Designing a nanobody against the transcriptional regulator ImmR

The target is the HTH-type transcriptional regulator ImmR from Pseudomonadota: MNINHEEINRRIGRAIAQYRQQSGLTQEQVAEKLQIGNEAVSRMERGLIMPNVVRLLELAEIFDCTAAELLAESSPRLFDKTHHVHTAIASLAENDRQLMLHFLERFAHRLQQA

The starting nanobody, numbered sequentially rather than by an antibody scheme: QVQLQESGGGLVQAGGSLRLSCAASGSDYGIFAMGWYRQAPGKEREFVATINSSGITFYADSVKGRFTISRDNAKNTVYLQMNSLKPEDTAVYYCAVRERRIGSRFEVKEYWGQGTQVTVSS

Modelled complex:
Amino acid sequence: MNINHEEINRRIGRAIAQYRQQSGLTQEQVAEKLQIGNEAVSRMERGLIMPNVVRLLELAEIFDCTAAELLAESSPRLFDKTHHVHTAIASLAENDRQLMLHFLERFAHRLQQA
Amino acid sequence: QVQLQESGGGLVQAGGSLRLSCAASGSDYGIFAMGWYRQAPGKEREFVATINSSGITFYADSVKGRFTISRDNAKNTVYLQMNSLKPEDTAVYYCAVRERRIGSRFEVKEYWGQGTQVTVSS
Repeated sequence: MNINHEEINRRIGRAIAQYRQQSGLTQEQVAEKLQIGNEAVSRMERGLIMPNVVRLLELAEIFDCTAAELLAESSPRLFDKTHHVHTAIASLAENDRQLMLHFLERFAHRLQQA
Repeated sequence: QVQLQESGGGLVQAGGSLRLSCAASGSDYGIFAMGWYRQAPGKEREFVATINSSGITFYADSVKGRFTISRDNAKNTVYLQMNSLKPEDTAVYYCAVRERRIGSRFEVKEYWGQGTQVTVSS
């Protein structure tokens, strides 16, 4: 098993900071909403502490995203990183969604044969 | 391109109330955060309140308990109910919204209204 805890903490912390900043929120506002100390948010963002699952769900609610999105930025697996593609396809009407999915499958297969 | 239409400002006596509205239109993606900022003469623009699409709110300490932010997601409209107004609340109030592009969670566009004057006389 090839999990680097320090690297994962750093990537999750960076994702938290990025989602907080795009939401227009300060670390102090997030700390107040979570009822934790001001430094606890800073430490999470710097990768010095790992948020548990409940904390990730709370952060996702505050940032108007999903816990999966916060975790996806830390994952090396391609499936975790394609969440945005899934979201884009889900917004299509059923017929267009099926057409796009068919195209993606055939195009990916073509590229593997090259 | 998001367009913002603000309304509801004006002149009111201290202790009075006003309700600001801001309707957003023209969003191709999704507006996830809506809020209000204010700028008094000679001061920097300051945060007043925000609300996200799930209804989670944040307030500046100076307005907690007196102001209430709300939104109607079907109309893409944010409201600021301002009660117990003080002369210190006199400012131009700006609506701001944040649009997040589908497929790029870190690409955010911020749009600002032209501002509406709120004047609280003693």

All structures and outcomes here are computed predictions, untested by experiment.

What do F32T, I102P and F106S do to the starting binder? Its F32 (CDR1) rests on target S23 and D64, while in CDR3, I102 meets target T87 and A88, and F106 meets Q18, Y19 and E73.

Prediction: The design scores above the start and becomes the current lead. T32 still touches target D64, P102 grazes E69, and S106 has no lasting contact. Binder R100 gains a salt bridge to target E69, which may offset the lost packing.

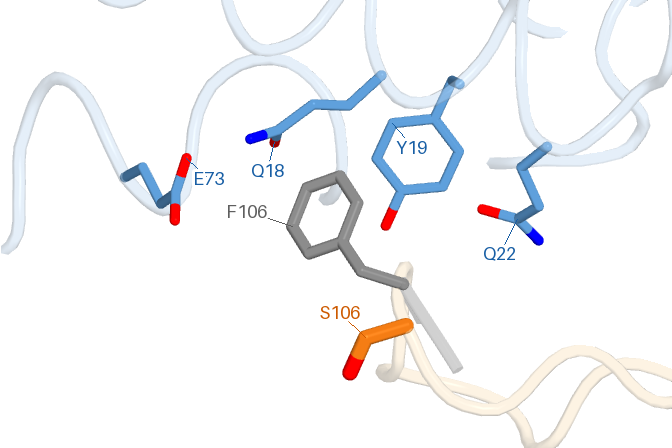
Binder F106S near target Q18, Y19, Q22 and E73, with the old side chain gray, the new orange and the target blue. Dashes in these pictures mark polar contacts in a single prediction; the discussion ignores those that don't recur across predictions.

How do S53H and R100M fare? Binder S53 (CDR2) hydrogen-bonds to target D64 through both backbone and side chain. R100 lies against target Y19 and C65, bonds to D64's backbone and pairs with E69.

Prediction: This is a poorer predicted binder. H53 keeps only its backbone bond, and M100 just brushes target Q22. Losing polar partners for two acidic residues is the likely cost.

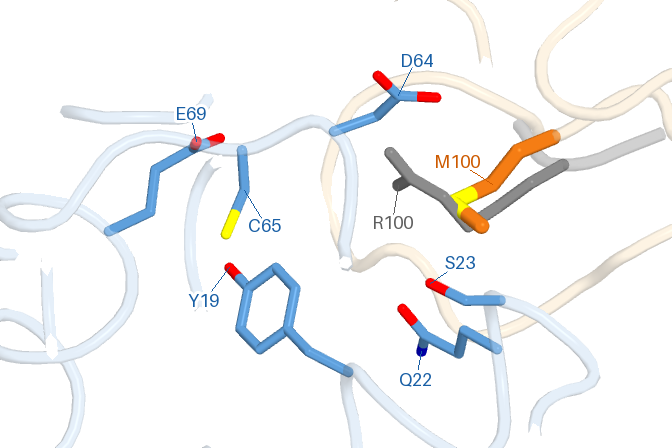
Binder R100M near target Y19, D64 and E69.

What about G30R, S54N, R105P and S106F? Binder G30 (CDR1) and S106 make no lasting contact, and S54 (CDR2) skims target E61 and D64. R105 (CDR3) lies along target A15, Q18 and Y19, bonding to Q18 and pairing with E73.

Prediction: These changes are expected to enhance affinity, and all enter the current lead. In a shifted pose, R30 forms a salt bridge with target D64 and a backbone bond with S91. N54 bonds to the backbone of target E61, P105 touches Q18, and F106 meets Y19 and Q22. Together these plausibly outweigh the lost E73 pairing.

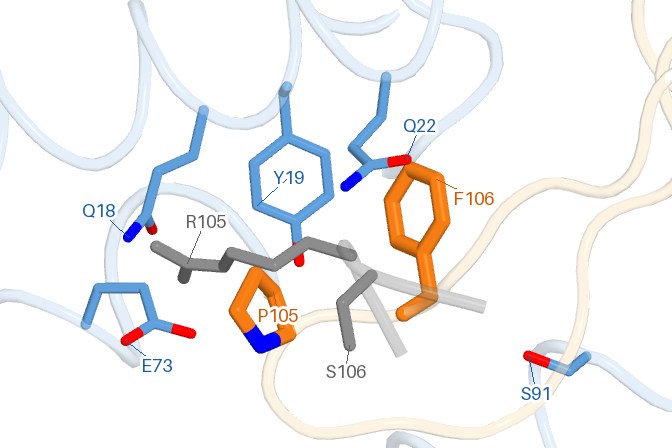
Binder R105P and S106F near target Q18, Y19, Q22 and E73, with the old binder overlaid on the new pose.

Do T32F and S53T matter? Binder T32 touches target D64, and S53 hydrogen-bonds to it.

Prediction: The design scores level with the current lead, which stays. F32 adds contact with target S23, while T53 keeps the bonds to D64, as suits another small hydroxyl side chain.

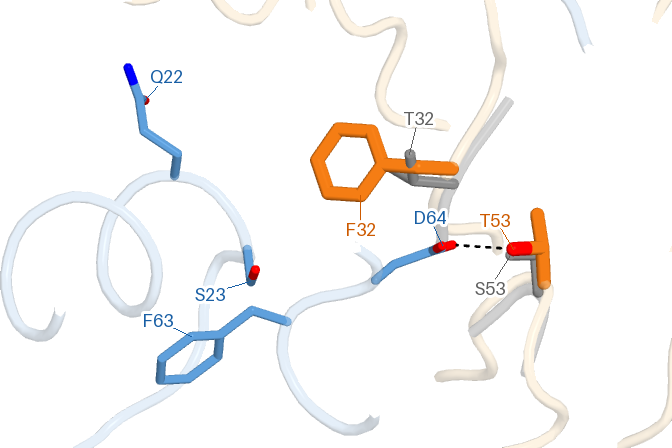
Binder T32F and S53T near target S23 and D64.

What follows from Y29D, R30K, R98F and G103D? In CDR1, Y29 rests on target S91 and L92, and R30 holds D64 and S91. In CDR3, R98 bonds to target Q22's backbone and touches S23, while G103 grazes T87.

Prediction: The design scores far below the current lead, with no reliable placement on the target. Removing arginine hydrogen bonds and adding acids near target D64 could both contribute.

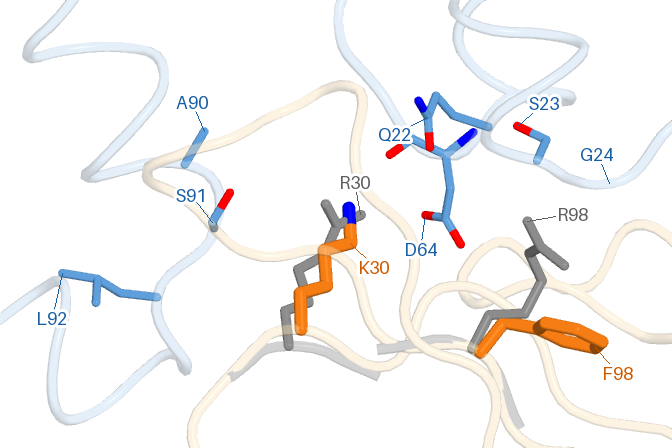
Binder R30K and R98F overlaid on the earlier pose, near target Q22, D64 and S91.

How do T32R and P105L compare? Binder T32 sits against target D64, and P105 against Q18.

Prediction: Affinity is expected to fall. R32 bonds to the backbones of target F63 and D64, and L105 reaches Y19 and H83. However, binder P102 loses target S91 and F106 loses Q22, perhaps because proline was holding CDR3 in shape.

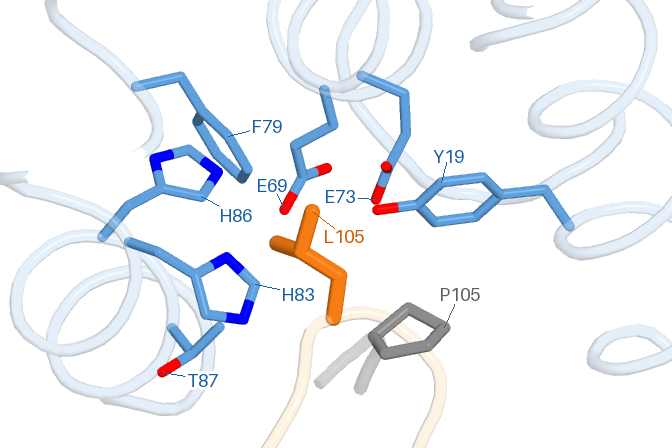
Binder P105L near target Y19 and H83.

What happens with N54M and R101Y? Binder N54 bonds to the backbone of target E61, and R101 (CDR3) only skims S91.

Prediction: The pair is computed to be highly unfavorable, leaving the pose uncertain. Methionine cannot replace asparagine's side-chain hydrogen bonding, though the tyrosine may also be responsible.

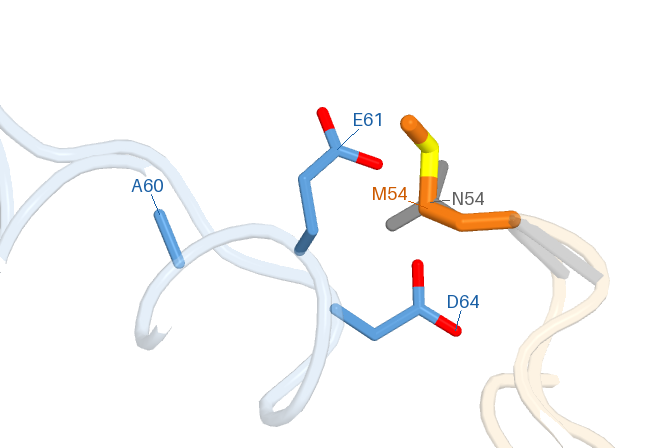
Binder N54M overlaid on the earlier pose, near target A60, E61 and D64.

Where do T32L, N54Y, I56R and F106L lead? Binder T32 touches target D64, N54 bonds to E61, I56 (CDR2) rests on K33 and I62, and F106 meets Y19 and Q22.

Prediction: A much weaker binder is expected, with no dependable pose. One possible cause is R56, which brings positive charge beside target K33.

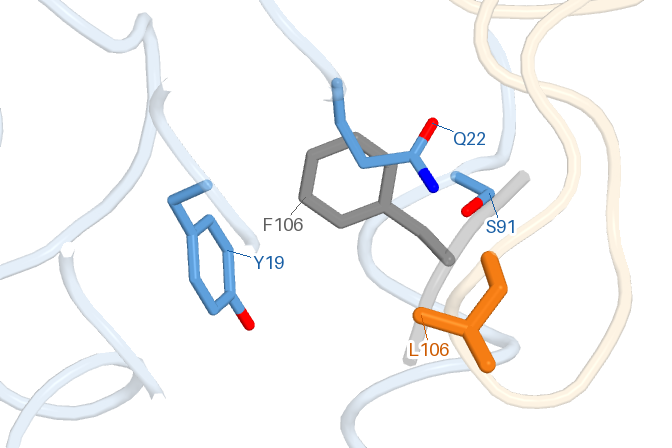
Binder F106L overlaid on the earlier pose, near target Y19 and Q22.

What is the effect of T32F with A33L? Binder T32 contacts target D64, while its CDR1 neighbor A33 has no stable partner.

Prediction: This is a better predicted binder and becomes the current lead. F32 lies against target Q22 and D64, and L33 reaches S23. Binder R98 adds a bond to target Q21's backbone, and R100 trades its E69 salt bridge for bonds to the F63 and D64 backbones. Since T32F made no difference alongside S53T, leucine may supply the useful packing, alone or with F32.

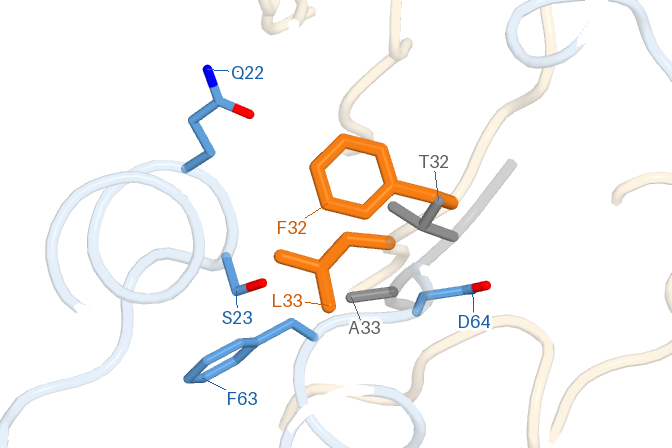
Binder T32F and A33L near target Q22, S23 and D64.

How does the design respond to L33E and G103N? Binder L33 rests on target S23, and G103's backbone now bonds to H83 and T87.

Prediction: It scores far lower, and no trustworthy pose emerges. Glutamate may bury a charge where leucine fitted, and asparagine may crowd a close backbone approach.

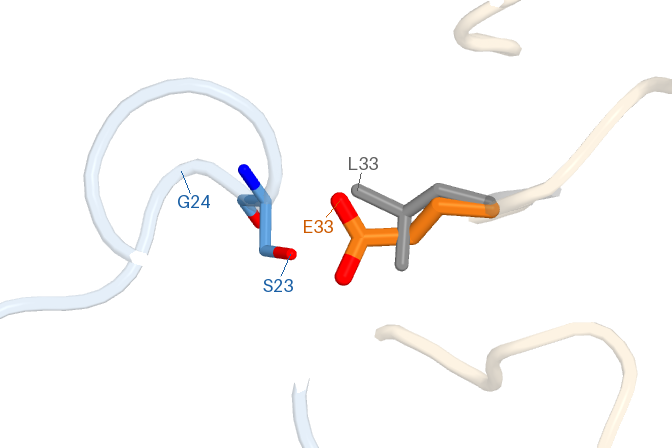
Binder L33E overlaid on the earlier pose, near target S23 and G24.

What do N52I, P102L, P105L and F106Y bring? Binder N52 (CDR2) bonds to the backbones of target E61 and I62 and touches D64. P102 meets target T87, A88 and S91, P105 meets Y19, and F106 contacts Y19, Q22, E69, T87 and A90.

Prediction: They are expected to reduce affinity sharply. I52 only touches target I62, L102 keeps only A88, L105 grazes E73, and Y106 bonds to E73. Binder Y29 and R30 also lose target S91. Lost hydrogen bonds and a looser CDR3 are plausible causes.

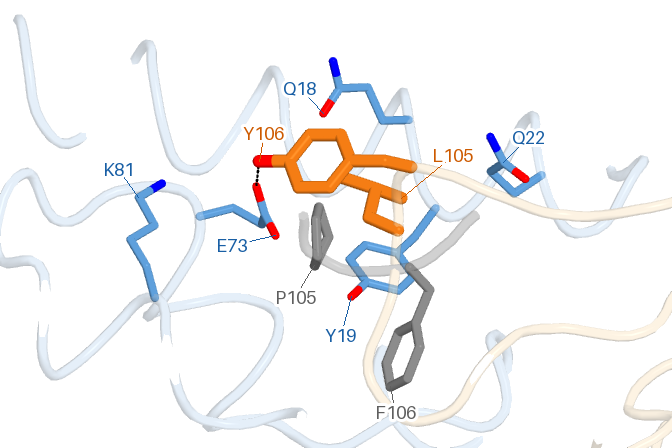
Binder F106Y and P105L near target Y19, Q22 and E73, with the old binder overlaid on the new pose.

What comes of S53R, T57D and S104A? Binder S53 bonds to target D64, the backbone of T57 (CDR2) bonds to K33, and S104 (CDR3) skims H83.

Prediction: The design scores below the current lead. D57 gains a salt bridge to target K33 and A104 brushes H84, but R53 merely leans on D64, and binder R30 loses its bond to that residue's backbone. A small hydroxyl seems to suit position 53 better than a long, positive side chain.

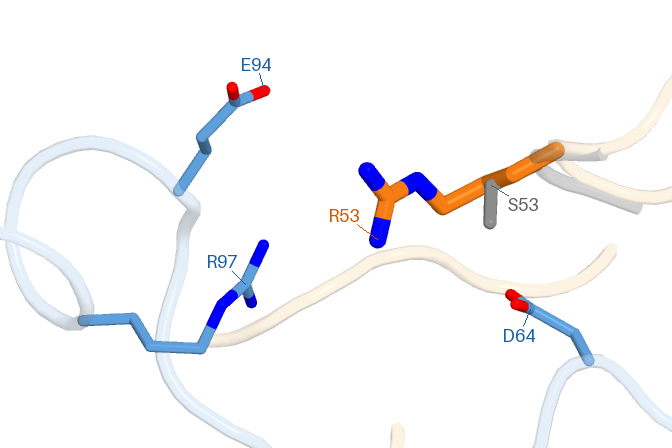
Binder S53R near target D64, E94 and R97.

What about R30P and F106V? Binder R30 engages target D64, A90 and S91, though it lies near the like-charged R97. F106 spans target Y19, Q22, E69, T87 and A90.

Prediction: Expected affinity is about unchanged, and the current lead stays. P30 has no lasting contact, and V106 barely reaches target Y19 and Q22. Binder R100 picks up those two residues, which may compensate, but the contacts do not fully explain this tolerance.

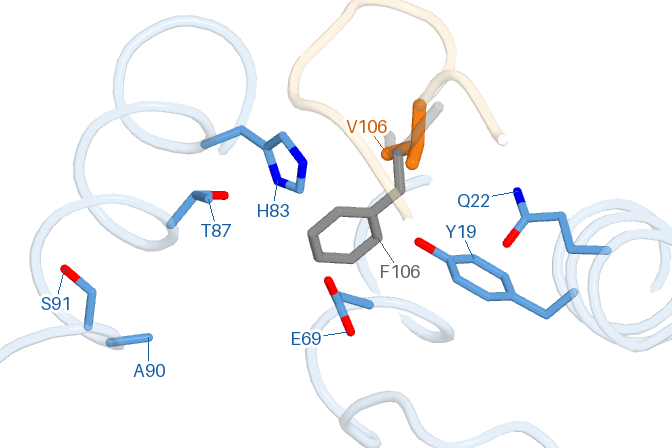
Binder F106V near target Y19, Q22, E69 and T87.

How do L33Y, I56P, P105M and F106W perform? Binder L33 touches target S23, I56 meets K33 and I62, and P105 and F106 share Y19.

Prediction: The result is a far poorer predicted binder without a reliable pose. Larger rings may not fit, and removing one proline while adding another could reshape two loops.

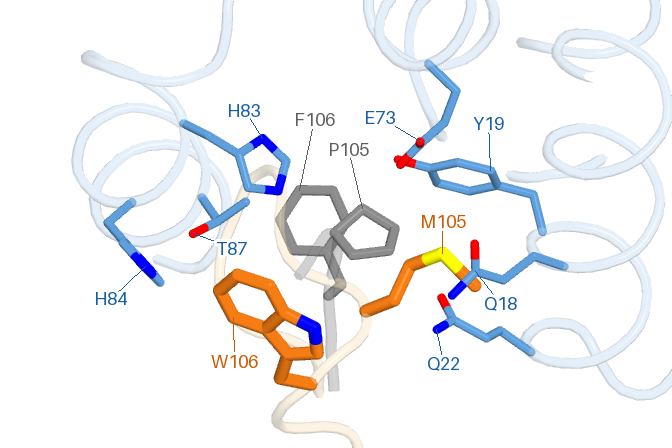
Binder P105M and F106W overlaid on the earlier pose, near target Y19, Q22 and T87.

What do N54D and F58M do? Binder N54 bonds to target E61's backbone, and F58 (CDR2) covers L25, Q29, K33 and I62.

Prediction: They are computed to be strongly unfavorable, and the pose is unresolved. Aspartate may be repelled by target E61 and D64, while methionine lacks the ring's broad face.

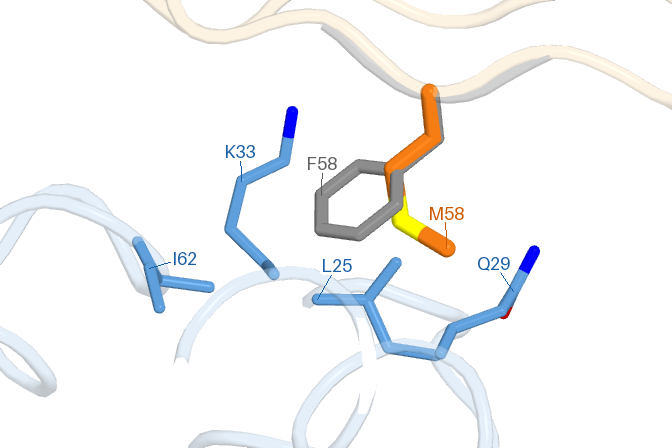
Binder F58M overlaid on the earlier pose, near target L25, Q29, K33 and I62.

And N52M, N54S and F58I? Both binder asparagines bond to the target backbone around E61, and F58 covers the patch around L25 and I62.

Prediction: This design scores far below the current lead and has no dependable pose. The starting binder docks with S54, so the other two changes are likelier causes, though neither is tested alone.

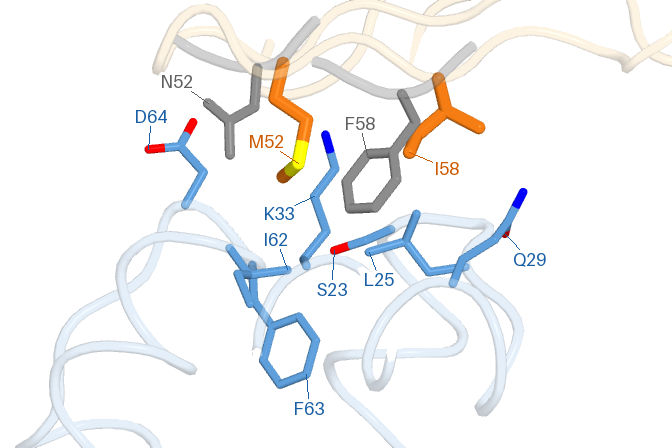
Binder N52M and F58I near target L25, K33, I62 and D64.

The best design overall carries G30R, A33L, S54N, I102P and R105P, with F32 and F106 restored. It scores far above the start, and its interface is predicted with confidence.

Its sequence: QVQLQESGGGLVQAGGSLRLSCAASGSDYRIFLMGWYRQAPGKEREFVATINSNGITFYADSVKGRFTISRDNAKNTVYLQMNSLKPEDTAVYYCAVRERRPGSPFEVKEYWGQGTQVTVSS

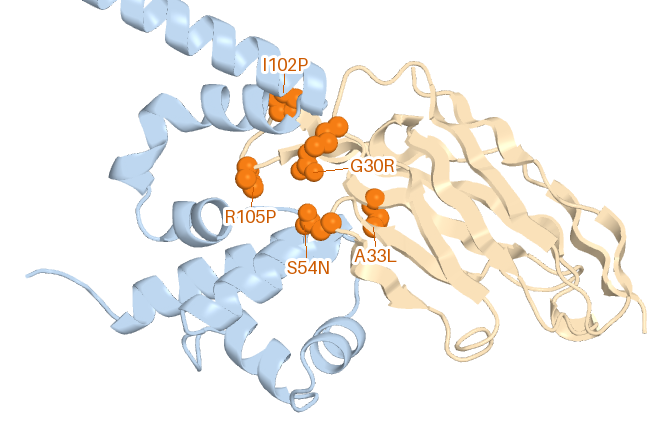
The final complex, with the target pale blue, the binder pale orange and side chains that differ from the start as orange spheres.

The predictions favor hydrogen-bonding partners for target E61 through D64: asparagines at binder 52 and 54, serine or threonine at 53, and arginine at 100. Binder R98 similarly serves the backbone of target Q21 and Q22. They favor nonpolar packing from binder I56 and F58 around target K33 and I62, and from F32 and L33 near Q22 and S23. In CDR3, they favor P102 and G103 against the target helix bearing T87, and P105 against Y19. Binder R30 and F106 make extensive contacts, yet can be replaced together at little predicted cost.

The predictions disfavor bulk at binder 53, charge or a large ring at 33, and loss of the CDR2 asparagines, the F58 ring or the CDR3 prolines. Because changes always come in groups, each preference for a single position remains an inference.